The target is a bacterial DUF559 domain-containing protein: MVSAEIILWSRLKNKQLKGLKFRRQYSIGNFVVDFYCPEFKLVIELDGMTHDNSENKDIKRQEFIESFGIKCLRFTNNNIYKELDKVLEFILNTLPPRPSATPPCKGGDK

The starting binder is an antibody Fv: VH: EVQLVESGGGVVQPGGSLRLSCAASGFDVSINRMHWVRQAPGKGLEWVSVISSVDDSTYYADSVKGRFSISRDDSKNSLYLQMNSLRTEDTALYYCAKLDFLFHPGGTSPSPWLDVWGQGTTVTVSS VL: QSVLTQPPSASGTPGQRVTISCSGSSSNSEKLPINWYQQLPGTAPKLLIYSNNKRPSGVPDRFSGSKSGTSASLAISGLQSEDEADYYCAAWDFNTGGVFGGGTKLTVL

Folding the sequences together gives this model.
């Protein structure tokens, strides 16, 4: 049986999504996130339906992660099972423009 | 500043070929879904082709399938349309466009919708 | 291939409310969101409504969209002379590309 996490990882691993490096099951403080892209400080989370019945814990977790300047994206399992290519495009569209081979002039580090 | 600039249009005889170019600035063509859309004189808009941002899969309108080829060059941040076996009904103003679809994943904010169009380049197919 | 059917023309007087229809030809058109584009003479199209009823920033709230089943509608309230333009509905299928309606020429009398 193939979980949504395994399916998404199969498309993210080995820099195959436009050269982005993702790490799975990555630790940020006391929390383990499903996927993390260090270059863009991007967390990707797959929401379970009924296992996450603690809204206060989710709020605190997200606030902690975001305090490091990290952007969090959340997808349902059905997004992965039925709309995987749309998920991948959404991830790409969330990214700022990549810096060129020369250092950035304006806009700072991304 | 987000901008698309088309070029390469001209006059060509039926059966001829042209290559249209579209230079992008302010965003990366390589990670965006990109389209060609055309408008024949006095007529409506007709979608022509799209190239996927994820895996570079290409799709074409039935009217141009097998004759037109969309591509991009990441090093030049440019989109292309190779047009072969041109017909008089291909006469049109050709727009390059970034036309995103709206996707609302569960538990996240909707992404902003922003389309970008060039001003077009004219192709005339006549004998 | 999907077909989106629009009336070829519509008209109104300043201050009126005008509605432009967009009809799909199959049950598959019930599933795709409808966008609306405005094209002023001599210019590129501009996105007016997305996802059936949402407005991009900068589009006045007198433009509104709706969809029921295979039918979509653009409504323009408080009609103004600068609204004279061509209006297109469009549907985008992620896997097969897109389609535009035939367009509606709106005349402000």
């Amino acid at each position: 049986m193939v979980s949504a996490e395994i399916i998404l990882w199969s498309r993210l691993k080995n820099k195959q999504l436009k050269g982005l490096k993702f790490r799975r099951q990555y630790s940020i403080g006391n929390f383990v996130v499903d996927f993390y892209c260090p270059e863009f400080k991007l967390v990707i989370e797959l929401d379970g339906m009924t296992h996450d019945n603690s809204e206060n814990k989710d709020i605190k977790r997200q606030e902690f992660i975001e305090s490091f300047g990290i952007k969090c994206l959340r997808f349902t399992n059905n997004n992965i099972y039925k709309e995987l290519d749309k998920v991948l495009e959404f991830i790409l569209n969330t990214l700022p423009p990549r810096p060129s081979a020369t250092p950035p002039c304006k806009g700072g580090d991304k | 500043e987000v901008q698309l600039v088309e070029s390469g249009g001209g006059v060509v005889q039926p059966g001829g070929s042209l290559r249209l170019s579209c230079a992008a600035s302010g965003f990366d063509v390589s990670i965006n879904r990109m389209h060609w859309v055309r408008q024949a004189p006095g007529k409506g808009l007709e979608w022509v082709s799209v190239i996927s941002s994820v895996d570079d899969s290409t799709y074409y309108a039935d009217s141009v399938k097998g004759r037109f080829s969309i591509s991009r060059d990441d090093s030049k941040n440019s989109l292309y349309l190779q047009m072969n076996s041109l017909r008089t009904e291909d006469t049109a103003l050709y727009y390059c466009a970034k036309l995103d679809f709206l996707f609302h994943p569960g538990g996240t904010s909707p992404s902003p919708w922003l389309d970008v169009w060039g001003q077009g380049t004219t192709v005339t197919v006549s004998s | 291939q999907s077909v989106l059917t629009q009336p070829p023309s519509a008209s109104g007087t300043p201050g009126q409310r005008v509605t432009i229809s967009c009809s799909g030809s199959s049950s598959n058109s019930e599933k795709l969101p409808i966008n609306w584009y405005q094209q002023l003479p001599g210019t590129a199209p501009k996105l007016l409504i997305y996802s059936n009823n949402k407005r991009p920033s900068g589009v006045p709230d007198r433009f509104s969209g709706s969809k029921s089943g295979t039918s979509a509608s653009l409504a323009i309230s408080g009609l103004q002379s600068e609204d004279e333009a061509d209006y297109y509905c469009a549907a985008w299928d992620f896997n097969t590309g897109g389609v535009f309606g035939g367009g509606t020429k709106l005349t402000v009398l």

The site centres on target helix residues D85, K86, L88, E89, F90 and L92, along with K18 in a loop and F75 in a strand. At the start, heavy R33 pairs with target E89, and heavy D56 with target K18. Heavy CDR3 covers target F75 and F90, while light F94 rests against the helix.

Numbering is sequential along each chain, and each mutant is made from the template, the best design so far. Every structure and binding outcome here comes from computation rather than experiment.

## Mutant 1: heavy R33K/D56S

The heavy R33K/D56S mutant will presumably bind far more weakly than the template. Both mutations alter salt bridges: lysine keeps the charge facing target E89 but changes its reach and geometry, while serine removes the charge facing target K18. The mutant cannot be placed reliably on the target, and neither mutation can be blamed alone.

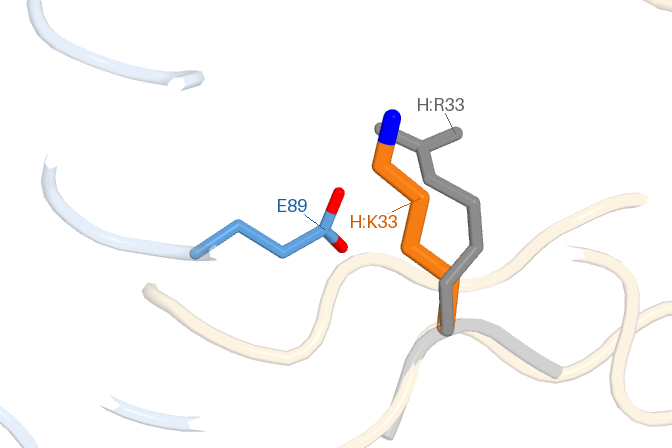
Heavy R33K near target E89, overlaid on the template's pose, with the old side chain gray, the new one orange and the target blue. The close-ups each come from a single predicted structure, whose polar contacts are dashed; a bond that most other predictions lack is treated as absent in the text.

## Mutant 2: heavy V54D/P105L

Once heavy V54D/P105L is introduced, the Fv is predicted to become a far weaker binder. In the template, heavy V54 lies against target L88 and E89, and heavy P105 against target F75 and F90. No dependable pose emerges. An aspartate beside a leucine and a glutamate is plausibly costly, though replacing the proline may also disturb heavy CDR3.

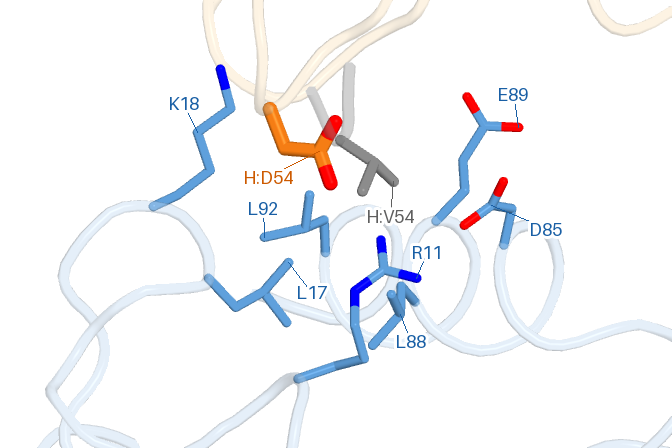
Heavy V54D on the template's pose, with target R11, L17, K18, D85, L88, E89 and L92.

## Mutant 3: heavy D56R

With heavy D56R, the modelled hold on the target loosens sharply. The aspartate that paired with target K18 becomes a longer, positive side chain, in a region where heavy R72 already sits near that lysine. Repulsion is a likely cause, although the mutant's placement is uncertain.

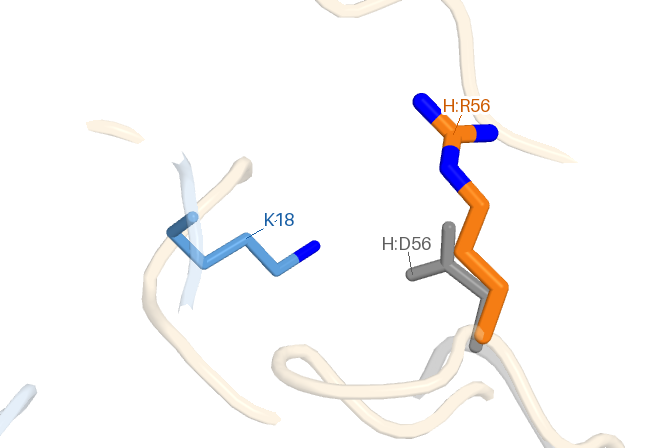
Heavy D56R on the template's pose, beside target K18.

## Mutant 4: heavy S30Q

The heavy S30Q mutant is expected to bind on par with the template. Either residue hydrogen-bonds to target K18 through its backbone, which may be why the side chain matters little. Elsewhere, heavy T108 loses touch with target L73. The mutation is not kept.

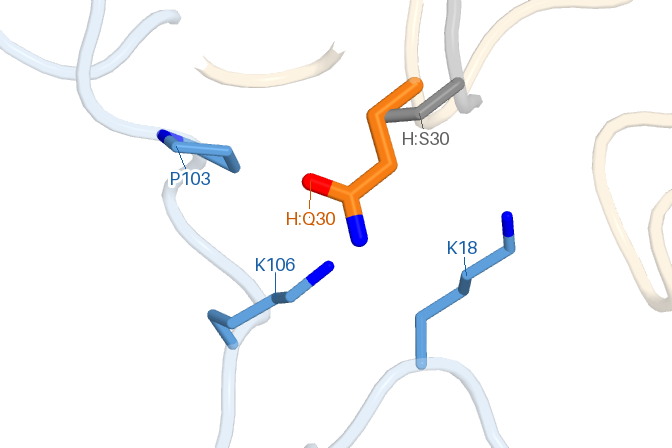
Heavy S30Q with target K18, P103 and K106.

## Mutant 5: light F94L

Once light F94L is introduced, predicted binding weakens. The phenylalanine lies across target D85, K86 and E89, whose side chains offer carbon surface beneath their charged tips. Leucine probably covers this patch less well than a flat ring, but there is no trustworthy pose to confirm it.

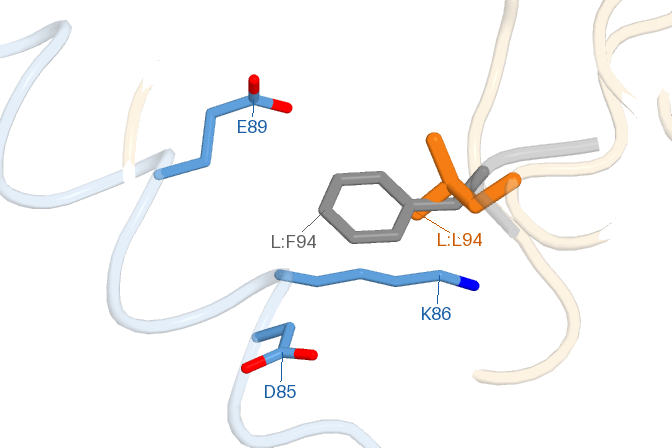
Light F94L on the template's pose, with target D85, K86 and E89.

## Mutant 6: light F94I

With light F94I, the computed hold loosens greatly. The ring against target D85, K86 and E89 is again removed, and the binding geometry is unresolved. Hydrophobicity alone seems insufficient here, and branching next to the backbone may make isoleucine especially awkward. The starting design remains the template.

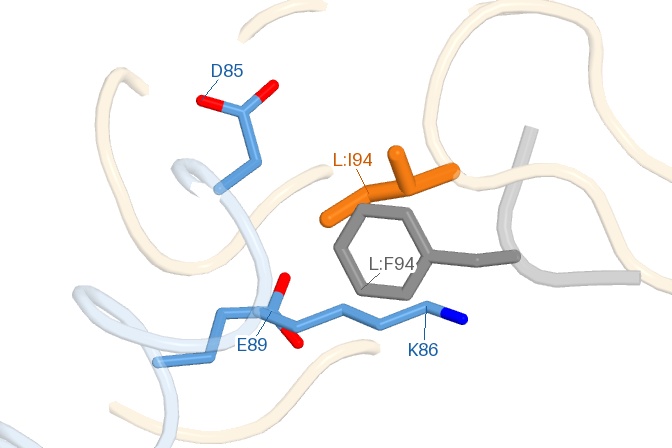
Light F94I with target D85, K86 and E89.

## Mutant 7: heavy D28E/S53H

The heavy D28E/S53H mutant will presumably bind much more weakly than the template. Beforehand, heavy D28 hydrogen-bonds to the backbone of target R98, while heavy S53 bonds to target E89 and, through its own backbone, to target K18. Histidine may be too bulky for that spot, but with paired mutations and no settled pose, this is conjecture.

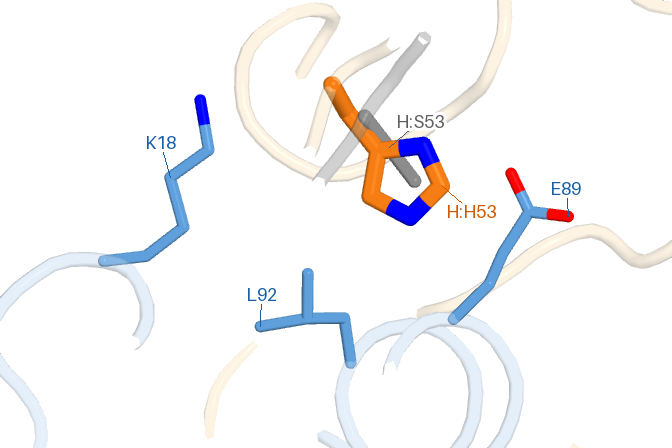
Heavy S53H on the template's pose, with target K18, E89 and L92.

## Mutant 8: heavy V29L

Once heavy V29L is introduced, the Fv is predicted to become a tighter binder. Neither residue touches the target consistently. The pose shifts and heavy T108 leaves target L73, so the contacts do not explain the gain; leucine may alter how heavy CDR1 sits. This mutant becomes the template.

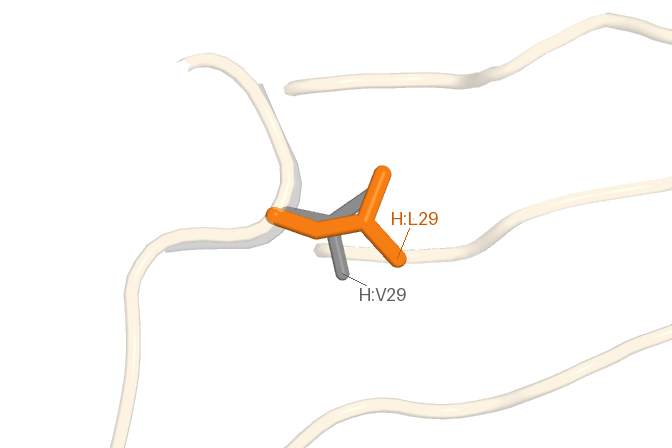
Heavy V29L, with no target residue near enough to draw.

## Mutant 9: heavy I31Y/W113Y

With heavy I31Y/W113Y, the modelled hold tightens. In the template, heavy I31 touches only target L92. Tyrosine also reaches target K18, F40 and L95 and hydrogen-bonds to target R98, as suits a large ring with a polar tip. Heavy position 113 makes no lasting contact before or after.

As the pose shifts, heavy N32 bonds to target N93, heavy F101 trades target K86 for F90 and N93, and heavy R72 moves away from target K18. The contacts point to heavy Y31, but its contribution is not isolated. Both mutations are carried forward.

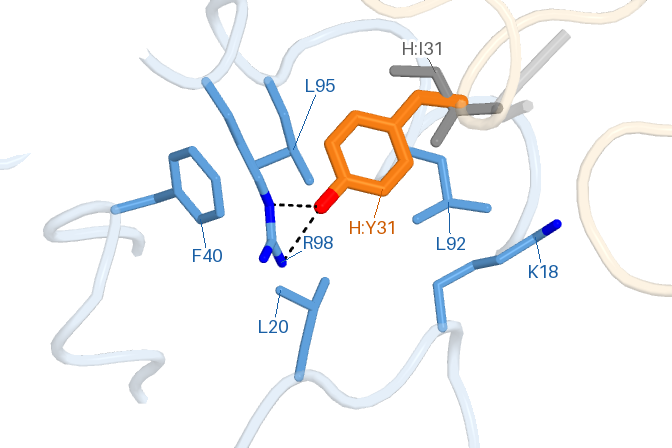
Heavy I31Y with target K18, L20, F40, L92, L95 and R98.

## Mutant 10: heavy L99V/S109P

The heavy L99V/S109P mutant is expected to bind about as well as the template. Heavy position 99 keeps its backbone hydrogen bond to target N93, while heavy position 109 exchanges a hydrogen bond to target E83 for packing against target F75 and F90. Light F94 gains contact with target D85, but heavy R72 again approaches target K18. Gains and losses may cancel, and the template stands.

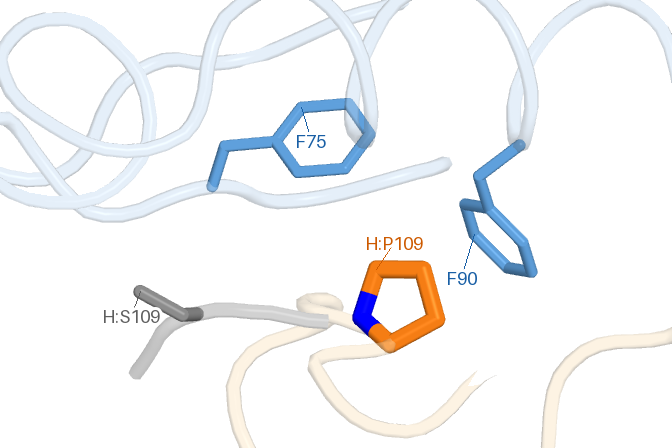
Heavy S109P with target F75 and F90, the template overlaid on the new pose.

## Mutant 11: heavy Y31I/F101Y/T108V

Once heavy Y31I/F101Y/T108V is introduced, computed binding becomes far weaker. Isoleucine at heavy 31 gives up target F40 and the hydrogen bond to target R98. Heavy Y101 loses target E89, and heavy V108 only grazes the surface around target F75.

In the shifted pose, heavy D55 nears the like-charged target D85, and the links from heavy N32 to target N93 and heavy D56 to target K18 break. The result fits a useful role for heavy Y31, though any of the mutations could contribute.

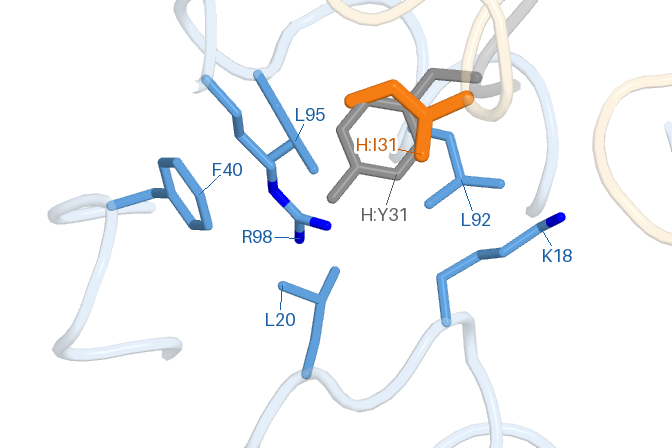
Heavy Y31I with target K18, L20, F40, L92, L95 and R98.

## Mutant 12: heavy V54L/D56G, light N95S

With heavy V54L/D56G and light N95S, the predicted hold tightens. Heavy L54 retains target L88 and E89 and exchanges target L17 for D85. Heavy G56 forfeits the salt bridge to target K18, so that pairing appears dispensable in this setting. Light position 95 has no persistent contact in either form.

Elsewhere, heavy F101 regains target K86 and the heavy T108 backbone bonds to target N79, although heavy R72 is back near target K18. Better packing or a more pliable loop could account for the gain, but the mutations cannot be separated. All three enter the template.

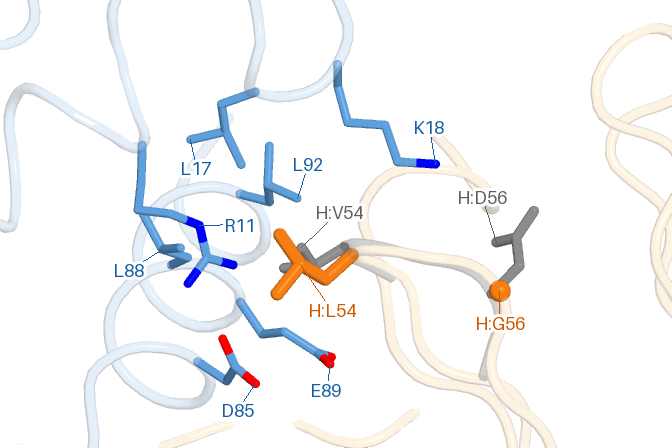
Heavy V54L/D56G with target R11, L17, K18, D85, L88, E89 and L92.

## Mutant 13: heavy P105H/P110E, light F94Q

The mutant combining heavy P105H/P110E with light F94Q will presumably bind far more weakly than the template. Heavy H105 gains a hydrogen bond to target D47 and leans on target R74. However, heavy E110 loses the proline's backbone bond to target K86 and its packing against target F90, while light Q94 leaves target E89 and merely brushes K86.

The pose shifts, giving heavy F103 new contacts but detaching heavy S52 and S53 from target E89, and heavy L99 from target N93. The losses along the helix seem to outweigh the gains.

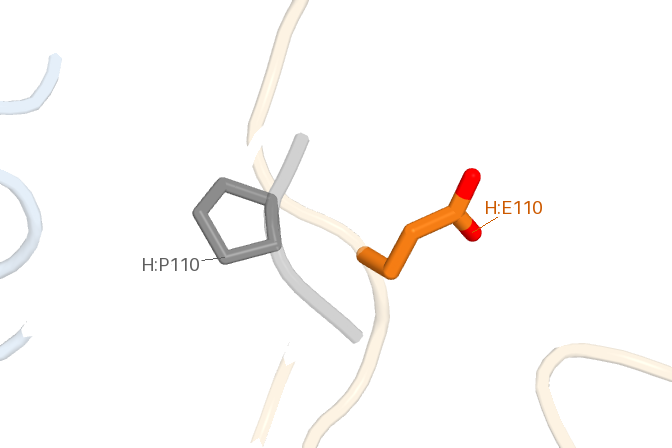
Heavy P110E, the template overlaid on the new pose, with no target residue near enough to draw.

## Mutant 14: heavy Y31E

Once heavy Y31E is introduced, the Fv is predicted to become a much weaker binder. The tyrosine had nestled against target K18, L92 and L95 and bonded to target R98. No reliable pose is found for glutamate, which probably suits the leucines poorly despite the positive charges nearby.

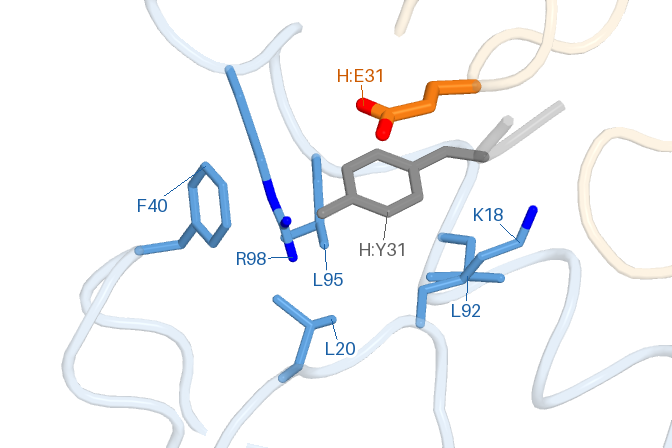
Heavy Y31E with target K18, L20, F40, L92, L95 and R98.

## The final design and what the target favors

The best design is mutant 12, carrying heavy V29L/I31Y/V54L/D56G/W113Y and light N95S. It is predicted to bind far better than the start, with a confidently modelled interface.

Its sequence is: VH: EVQLVESGGGVVQPGGSLRLSCAASGFDLSYNRMHWVRQAPGKGLEWVSVISSLDGSTYYADSVKGRFSISRDDSKNSLYLQMNSLRTEDTALYYCAKLDFLFHPGGTSPSPYLDVWGQGTTVTVSS VL: QSVLTQPPSASGTPGQRVTISCSGSSSNSEKLPINWYQQLPGTAPKLLIYSNNKRPSGVPDRFSGSKSGTSASLAISGLQSEDEADYYCAAWDFSTGGVFGGGTKLTVL

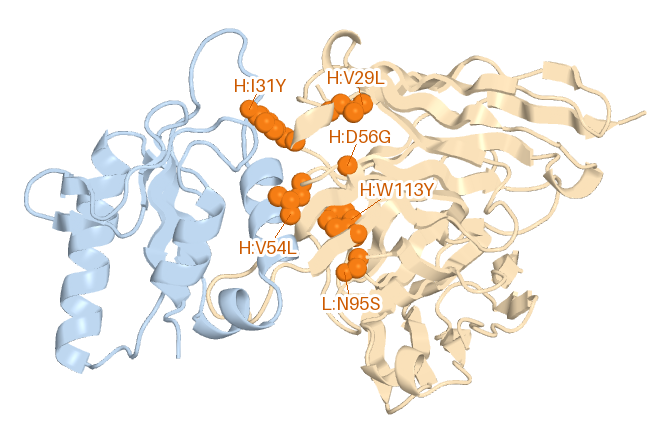
The final complex, with the target pale blue, the binder pale orange and side chains that differ from the start as orange spheres.

The predictions favor aromatic packing along the target helix: heavy Y31 against target L92 and neighboring L95, with a hydrogen bond to target R98; heavy F101 and light F94 over target K86 and E89; and heavy F103 against target F75 and F90. Leucine is favored over valine at heavy 29, apparently indirectly, and a hydrophobic residue suits heavy 54.

The favored pose also surrounds target E89 with heavy R33, S52 and S53, and target N93 with heavy N32, D100 and the L99 backbone. Heavy S109 and P110 hold target K86. Heavy 30 tolerates glutamine, and heavy 56 need not always be acidic.

The predictions argue against arginine at heavy 56, glutamate at heavy 31, and leucine or isoleucine at light 94. Acidic residues at heavy 54 or 110, histidine at heavy 53 and lysine at heavy 33 are also suspect, though each is tested only alongside other mutations.